# Antibody variants against a Microbacteriaceae toxin

The target is a toxin from Microbacteriaceae, possibly a single domain of it: MRTRWTDSADKHGIDHADTLHAIAHRRAFIAAYDPARVEGKPPADLFVGPTVDGTQMLEVLVHRYIPDAVEIFHVMELRSSTIERARKIIEQRRKEQE

The starting antibody Fv, with heavy chain (HC) and light chain (LC) each numbered sequentially: VH: QVQLQQSGAELVRPGTSVKMSCKAAGYNFAEHSTGWIKQRPGHGLEWIGDIFQELGYINYNEKFKVKATLTADTSSVTAYMQLSSLTSEDSAIYYCTRLSSRGFDYWGQGTLVTVSA VL: DIVMTQSPSSLAMSVGQKVTLSCKSSQSLYDYHTKINFVAWYQQKPGQSPKMLVYFASTRESGVPDRFIGSGSGTDFTLTISSVQAEDLADYFCQQNFEDRSTFGAGTKLELK

Modelled complex:
């Protein structure tokens, strides 16, 4: 898998190893968390997962490109605003499947 | 100190449901998932699923997706598991666990479920 | 699912003997980004809940005696008890958390002669 890191992914100083760990050991995954609104980019997907040492819970936004490329463009400690939005999306999708 | 206190043993009839609880203490409940593990003699340990209670995100073992329902109440710092349509194969000890990047680092004392006709 | 195969299924040992327990996975548990093998070992004494002994294949959990030694990489993992004590009578389970669907080995029952 090819991984690309934008400048914005480094803005909050999260180690790349911790970011990759959070993706691989996620506690939650929301496909199409942000719909595609930018020409030429897929929807943004949200991963929520811990750092390697487990001391922080991270939010990670990525664009996934077929067949095997990932662009990581946002990584920081999980925010309350992200929690609130993610909860609503998870609940709405569960109701749509009923 | 980390503690997971589970509800008491259940003796139930086939075809019914049971809901058990797991009350957490000594850690930030919002920063961890709670896992659930089944143990029967001769079948070892089986992972049922885990819930990241802060988001209500649930990851089920497909084998248990119809059988088990995981929920949590962050205000009471308690995770729950309901088992439906009980059969004798559901007779087991059920553990709740704290999930960390290291694995299941703390375990409750277990809830014994006995399904008897 | 990743299959975790433990051997032997049981064994009996005398106090002071060295014990080696095997755990083999159906695929590599080594993550080349973090350089971690995502394997944990648990001890379950009779009538008790499982307790974590080792994580990341070789790191002992706090409070675990030095005689418990985890090792291995890739697909082959071992738990060694360098000098078995009476209180080590237990079942031992390995577990992978390499992916978001955890699986356990069937366990090894350690009995004392």
């Amino acid at each position: 898998m090819r991984t690309r890191w934008t400048d914005s992914a480094d803005k909050h100083g999260i180690d790349h190893a911790d970011t990759l760990h959070a993706i691989a050991h996620r506690r939650a995954f929301i496909a199409a968390y942000d719909p595609a609104r930018v020409e030429g980019k897929p929807p943004a997907d949200l991963f929520v997962g811990p750092t390697v040492d487990g001391t922080q819970m991270l939010e990670v936004l990525v664009h996934r490109y077929i067949p095997d490329a990932v662009e990581i463009f946002h990584v920081m400690e999980l925010r309350s605003s992200t929690i609130e939005r993610a909860r609503k999306i998870i609940e709405q999708r569960r109701k749509e499947q009923e | 100190q980390v503690q997971l206190q589970q509800s008491g043993a259940e003796l139930v009839r086939p075809g019914t449901s049971v809901k058990m609880s797991c009350k957490a203490a000594g850690y930030n409940f919002a920063e961890h998932s709670t896992g659930w593990i089944k143990q029967r003699p001769g079948h070892g340990l089986e992972w049922i699923g885990d819930i990241f209670q802060e988001l209500g995100y649930i990851n089920y073992n497909e084998k248990f997706k119809v059988k088990a329902t995981l929920t949590a109440d962050t205000s009471s710092v308690t995770a729950y598991m309901q088992l439906s349509s009980l059969t004798s194969e559901d007779s087991a000890i059920y553990y709740c666990t704290r999930l960390s990047s290291r694995g299941f680092d703390y375990w409750g004392q277990g809830t014994l479920v006995t399904v008897s006709a | 699912d990743i299959v975790m195969t433990q051997s032997p299924s049981s064994l009996a040992m005398s106090v002071g003997q060295k014990v080696t327990l095997s755990c083999k996975s159906s695929q590599s548990l080594y993550d080349y980004h973090t350089k971690i093998n995502f394997v944990a070992w648990y001890q379950q004494k009779p009538g008790q809940s499982p307790k974590m002994l080792v994580y990341f294949a070789s790191t002992r959990e706090s409070g675990v005696p030095d005689r418990f030694i985890g090792s291995g990489s890739g697909t082959d993992f071992t738990l060694t008890i360098s000098s078995v004590q009476a209180e080590d009578l237990a079942d031992y389970f390995c577990q992978q958390n390499f992916e978001d669907r955890s699986t356990f080995g069937a366990g090894t029952k350690l009995e004392l002669k």

All structures and binding outcomes here are computer predictions, not measurements.

## The LC CDR1 loop

What happens when HC R102A is combined with LC T34S?

The variant scores far below the parent, here the starting design. HC R102 has no lasting contact with the toxin, while LC T34 rests against target H21. Serine removes a methyl group that may support this contact, and the arginine could help shape HC CDR3. The variant cannot be placed reliably, and neither mutation can be blamed alone.

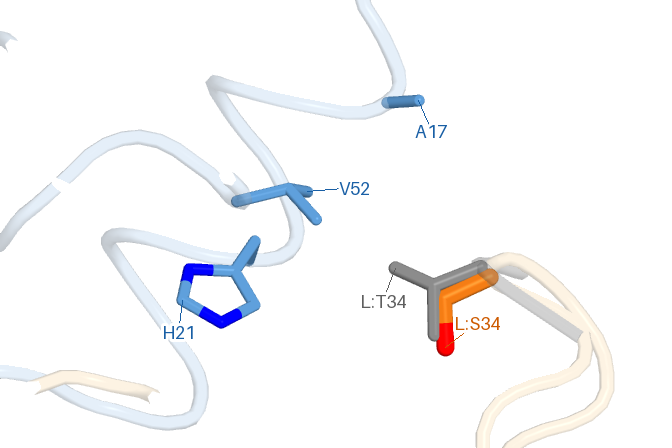
LC T34S near target A17, H21 and V52, overlaid on the parent's pose, with the old side chain gray, the new one orange and target residues blue. These views use one predicted model apiece and draw its polar contacts as dashes; the text goes by what most predictions agree on, which may be fewer bonds.

How does LC T34I fare?

Predicted affinity decreases sharply, and the binding pose is uncertain. Isoleucine keeps threonine's branched shape but replaces its hydroxyl with a larger, nonpolar group. The space beside target H21 may be too tight or too polar for it.

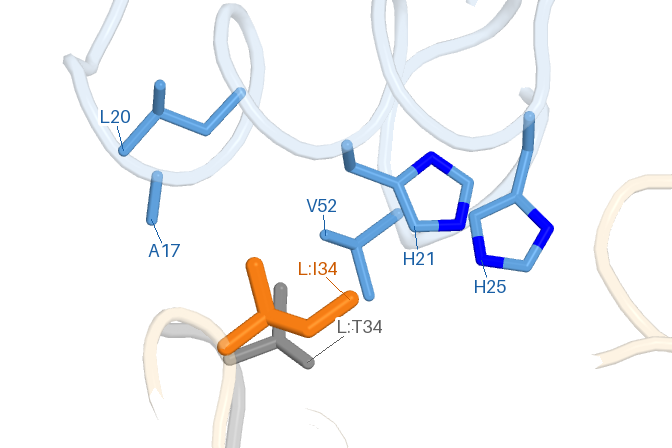
LC T34I, overlaid on the parent's pose, with target A17, L20, H21, H25 and V52.

## The HC loops

What is the effect of HC S33D with HC E54R?

This is a much poorer predicted binder, with no dependable pose. In the parent, HC S33 only grazes target R27. HC E54 lies against target I83 and engages target R87 through a salt bridge and a backbone hydrogen bond. Arginine could turn that attraction into repulsion, while aspartate may be hard to accommodate at HC 33. Their effects are not separated.

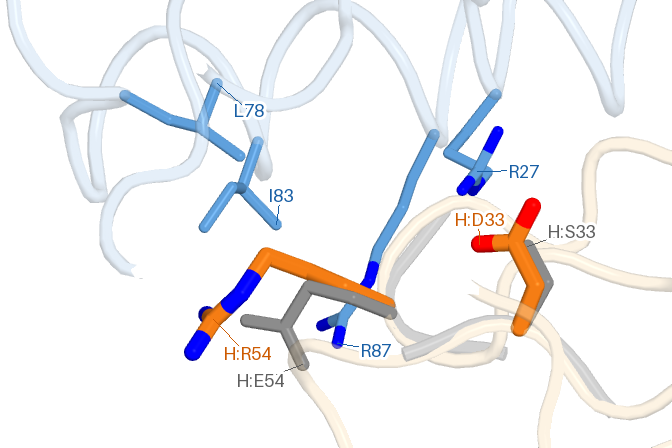
HC E54R and S33D, overlaid on the parent's pose, with target R27, L78, I83 and R87.

What does HC S33L do on its own?

It scores below the parent. Serine's light touch on target R27 might suggest room to fill, but with leucine the model finds no convincing placement. This position probably suits a small side chain.

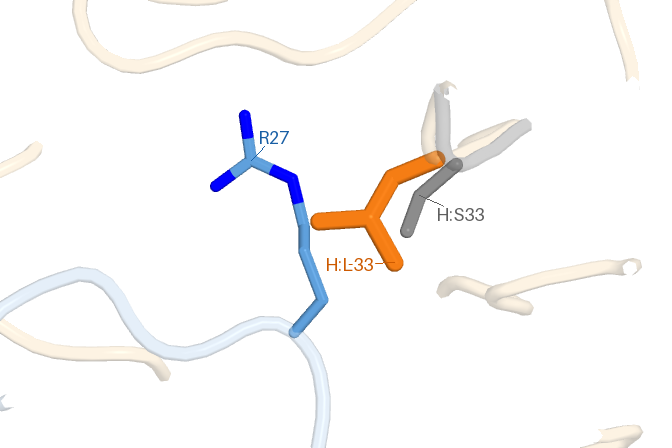
HC S33L beside target R27.

How does the antibody respond to HC L99I?

It is predicted to bind worse. HC L99, in CDR3, leans on target R27, whose long side chain offers some nonpolar surface. Isoleucine is the same size but branches closer to the backbone, which may disturb the fit or the loop. No reliable pose is available to confirm this.

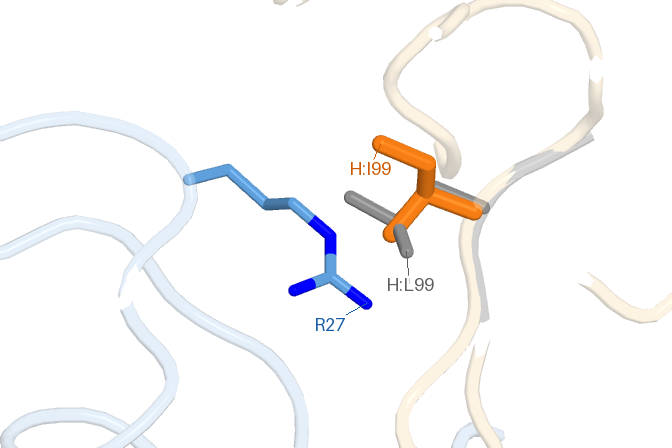
HC L99I beside target R27.

What follows from HC F52A, E54D and G56L together?

Predicted affinity decreases, and the pose becomes unclear. The parent's HC F52 covers target R27, V48 and M57, a patch that alanine could hardly fill. Aspartate keeps the charge of HC E54 but has less reach toward target R87. Leucine adds bulk where HC G56 just brushes target I90. Any of these could contribute.

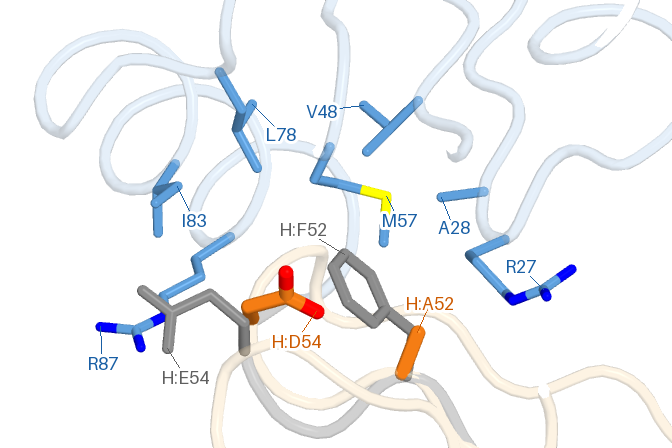
HC F52A and E54D, overlaid on the parent's pose, with target R27, A28, V48, M57, L78, I83 and R87.

What about HC L55Y?

The variant is a poorer predicted binder. HC L55 nestles among target V48, I83 and A86, a nonpolar site between a strand and a helix. Tyrosine's rigid ring and polar tip plausibly fit less well, although its placement is unresolved.

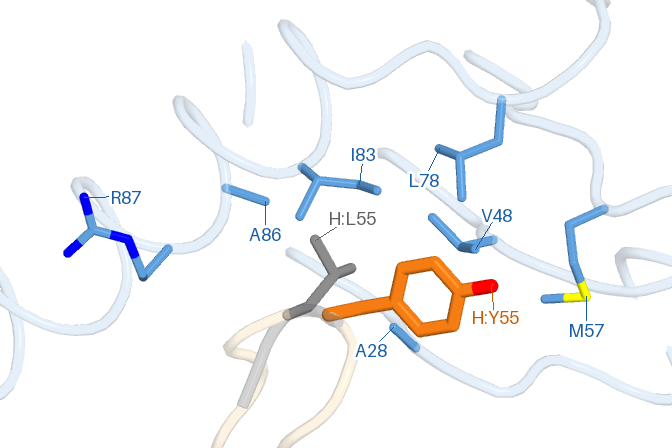
HC L55Y with target A28, V48, M57, L78, I83, A86 and R87.

Where do HC Y57V, HC L99E and LC F38Q leave the design?

Together they score far below the parent and yield no trustworthy pose. HC Y57 spreads over target R27, A28, F29 and I90, HC L99 meets target R27, and LC F38 lies against target H21 and H25. The mutations remove two aromatic rings and replace a leucine with an acid. Any attraction between that acid and target R27 seems insufficient to compensate, but the individual costs are unknown.

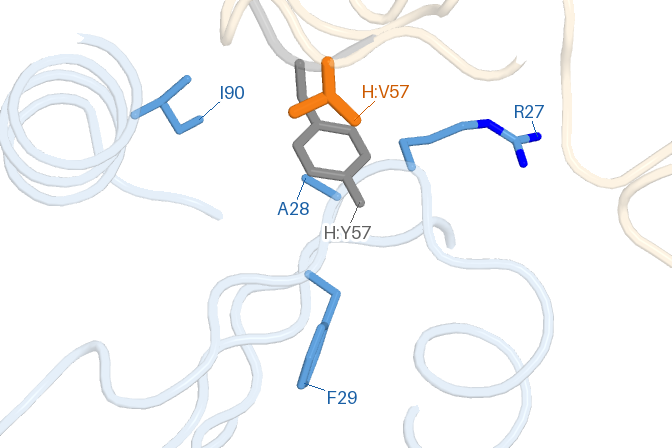
HC Y57V with target R27, A28, F29 and I90.

What happens when HC L55Y is paired with LC F38H?

The pair is predicted to bind far worse than the parent, again without a settled pose. The drop exceeds that of HC L55Y alone, which suggests that histidine adds a penalty. Its smaller, more polar ring may cover target H21 and H25 less effectively than phenylalanine. The starting design remains the parent.

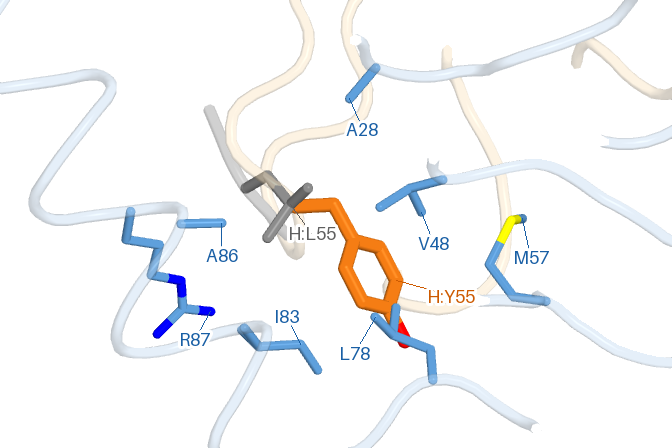
HC L55Y, overlaid on the parent's pose, with target A28, V48, M57, L78, I83, A86 and R87.

## The LC face opposite the target helix

How do HC S33A and LC D31F affect the design?

Predicted affinity increases, and this variant becomes the parent. Alanine at HC 33 skims target R27 much as serine does. LC D31 has no consistent contact, whereas phenylalanine reaches the nonpolar helix residues L20 and A24 of the target. Nearby, LC T34 shifts from target H21 to A17. The new aromatic contact is a plausible explanation, though neither mutation is tested alone.

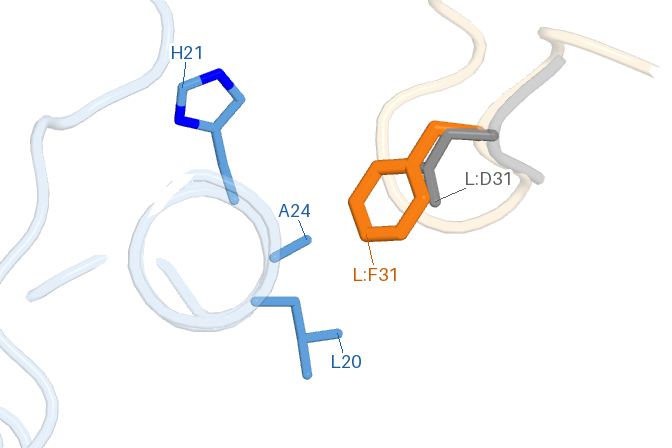
LC D31F with target L20, H21 and A24.

What is the result of LC F38Y?

It scores above the parent and is carried forward. Tyrosine preserves the ring contacts with target H21 and H25 and adds a hydrogen bond to H21. HC S101 also gains a hydrogen bond to the backbone of target G54. Unlike glutamine or histidine, tyrosine supplies a polar group while keeping the six-membered ring, which may be why it suits this site.

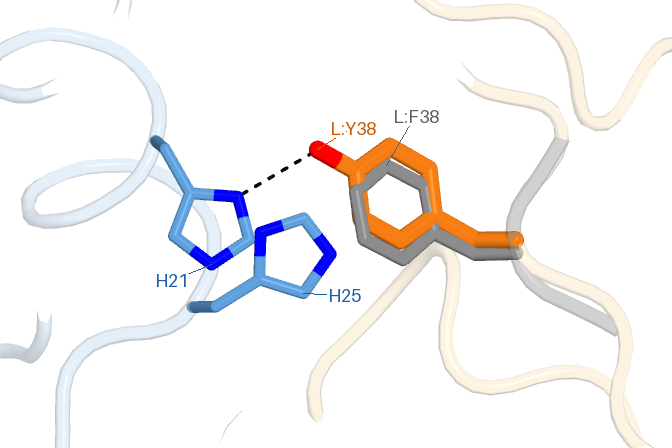
LC F38Y with target H21 and H25.

## HC CDR3 and the surrounding loops

What comes of HC E31K with HC L99R?

Predicted affinity is essentially unchanged, so the parent stays. Lysine at HC 31, like glutamate, only brushes target M57. Arginine at HC 99 has less contact with target R27 than leucine does. HC Y57 gains a hydrogen bond to the backbone of target F29, but HC S101 loses its contact with target P50 and its bond to G54, and LC I36 leaves target V52.

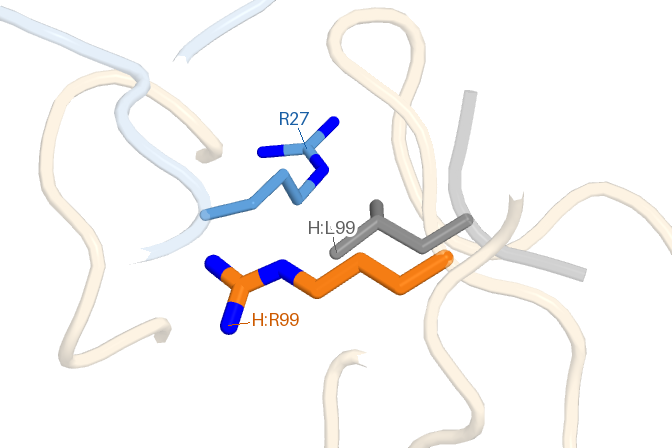
HC L99R beside target R27, in the variant that also carries HC E31K.

And HC L99R by itself?

This variant is predicted to bind worse than the parent. Arginine again makes only glancing contact with target R27, perhaps because both are positive. HC S101 loses its contact with target P50 and its hydrogen bonds to the backbone of target V52 and G54. Leucine thus appears to help position CDR3, and the comparison suggests that HC E31K offsets the cost in the previous variant.

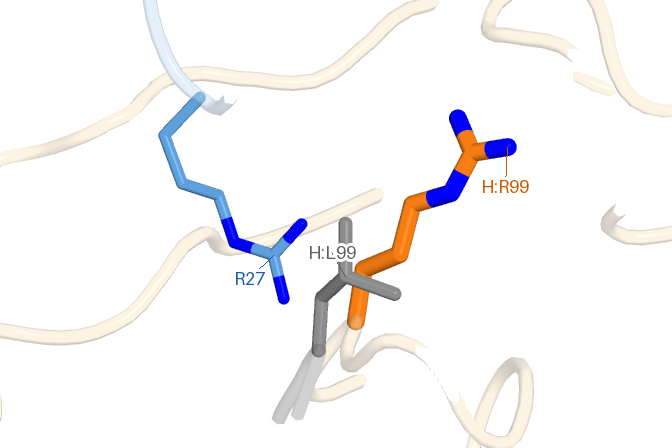
HC L99R beside target R27.

How does HC F52Q with HC Y57W compare?

It is a far poorer predicted binder, and its position on the toxin is uncertain. Glutamine puts a polar amide where HC F52 covers target R27, V48 and M57. Tryptophan remains aromatic but is bulkier than the tyrosine lying against target A28, F29 and I90. Lost nonpolar contact, crowding or both could be responsible.

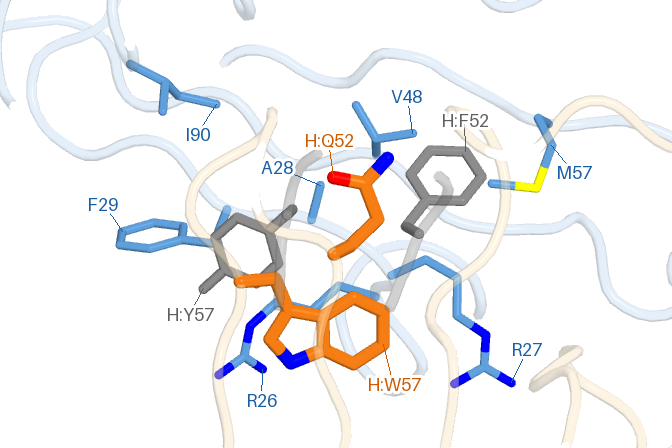
HC Y57W and F52Q with target R26, R27, A28, F29, V48, M57 and I90.

What happens with HC L99R, LC Y38F and LC E99S?

The variant scores about level with the parent and is not kept. HC R99 hardly reaches target R27. LC F38 retains the ring contacts with target H21 and H25 but cannot make tyrosine's hydrogen bond. Neither residue at LC 99 contacts the toxin consistently. HC S101 gains a hydrogen bond to target H21 while losing P50 and V52, and HC S100 loses its backbone bond to target R27. These contacts do not explain why two individually unfavorable changes cost so little here.

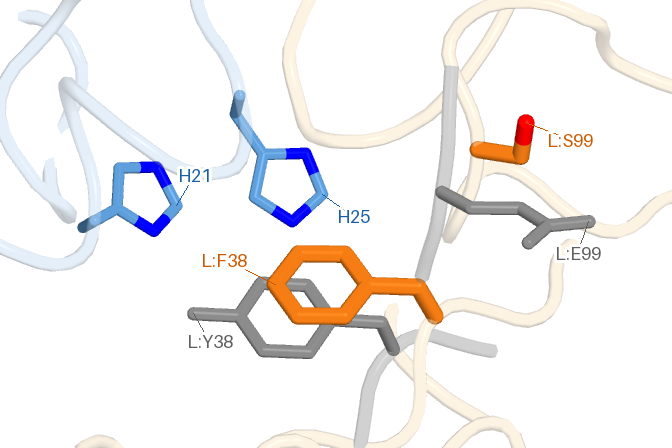
LC Y38F and E99S with target H21 and H25.

## The rim of the interface

What do HC G56R and LC F56I do together?

Predicted affinity decreases steeply. Where glycine lightly meets target I90, HC R56 brings a positive charge close to target R87. LC F56 rests on target V52, a contact that isoleucine does not maintain. HC Y57 also loses target F29 and LC T34 loses target A17, although LC N97 gains contact with target H25. Repulsion and lost packing may both matter.

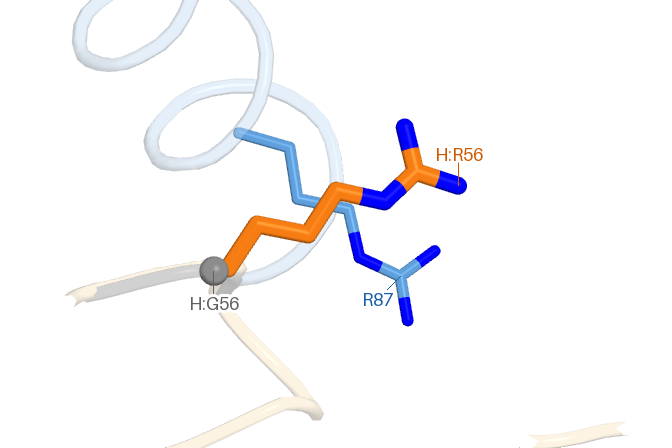
HC G56R near target R87.

What is the outcome of HC E31L with HC A33S?

The result is a better predicted binder, which becomes the parent. Leucine at HC 31 keeps a faint contact with target M57 and adds one with target L78. HC 33 returns to serine and still just grazes target R27. Replacing a charge beside nonpolar residues may help, but such light contacts give little explanation, and the mutations are not separated.

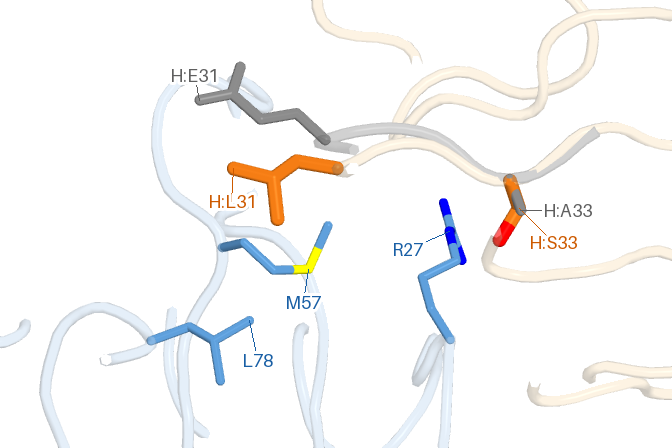
HC E31L and A33S with target R27, M57 and L78.

How do HC Q53P, HC E54A and LC F98T fare?

The variant scores above the parent and is kept. HC Q53 has no stable contact, whereas the backbone of P53 accepts a hydrogen bond from target R87. HC A54 gives up the salt bridge but retains the backbone bond to target R87 and the contact with I83. HC F52 now reaches target L78 too. LC T98 skims target A24 as well as the H25 that phenylalanine brushes. Proline may steady CDR2 with its backbone facing the arginine, though no single mutation can be credited.

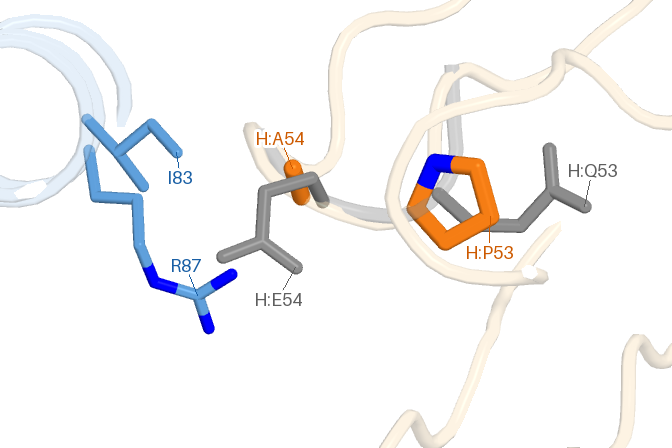
HC E54A and Q53P with target I83 and R87.

## The whole interface

This last variant is the best overall, scoring far above the starting design with a confidently modelled interface. It carries HC E31L, Q53P and E54A, and LC D31F, F38Y and F98T.

Its sequence is: VH: QVQLQQSGAELVRPGTSVKMSCKAAGYNFALHSTGWIKQRPGHGLEWIGDIFPALGYINYNEKFKVKATLTADTSSVTAYMQLSSLTSEDSAIYYCTRLSSRGFDYWGQGTLVTVSA VL: DIVMTQSPSSLAMSVGQKVTLSCKSSQSLYFYHTKINYVAWYQQKPGQSPKMLVYFASTRESGVPDRFIGSGSGTDFTLTISSVQAEDLADYFCQQNTEDRSTFGAGTKLELK

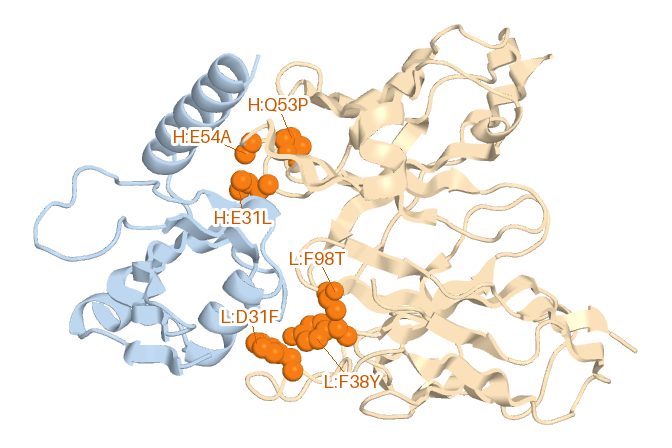
The final complex, with the target pale blue, the antibody pale orange and side chains that differ from the start as orange spheres.

The predictions favor a largely nonpolar HC CDR2: phenylalanine at HC 52 over target R27, V48, M57 and L78, leucine at HC 55 among target V48, I83 and A86, and tyrosine at HC 57 along target R27 to F29 and I90. Backbone hydrogen bonds from HC P53 and A54 can engage target R87 without a salt bridge. In CDR3, leucine is preferred at HC 99 against target R27, while HC S101 hydrogen bonds to the backbone of target V52 and G54.

On the LC, the favored pattern is aromatic, with F31 against target L20 and A24, Y38 against target H21 and H25, and F56 against target V52. Threonine remains the choice at LC 34.

The predictions argue against extra bulk at HC 33, HC 55 and LC 34, and against isoleucine or arginine alone at HC 99. Positive charge near target R87 and removal of the central aromatic rings also look unfavorable, though that evidence comes from combined mutations.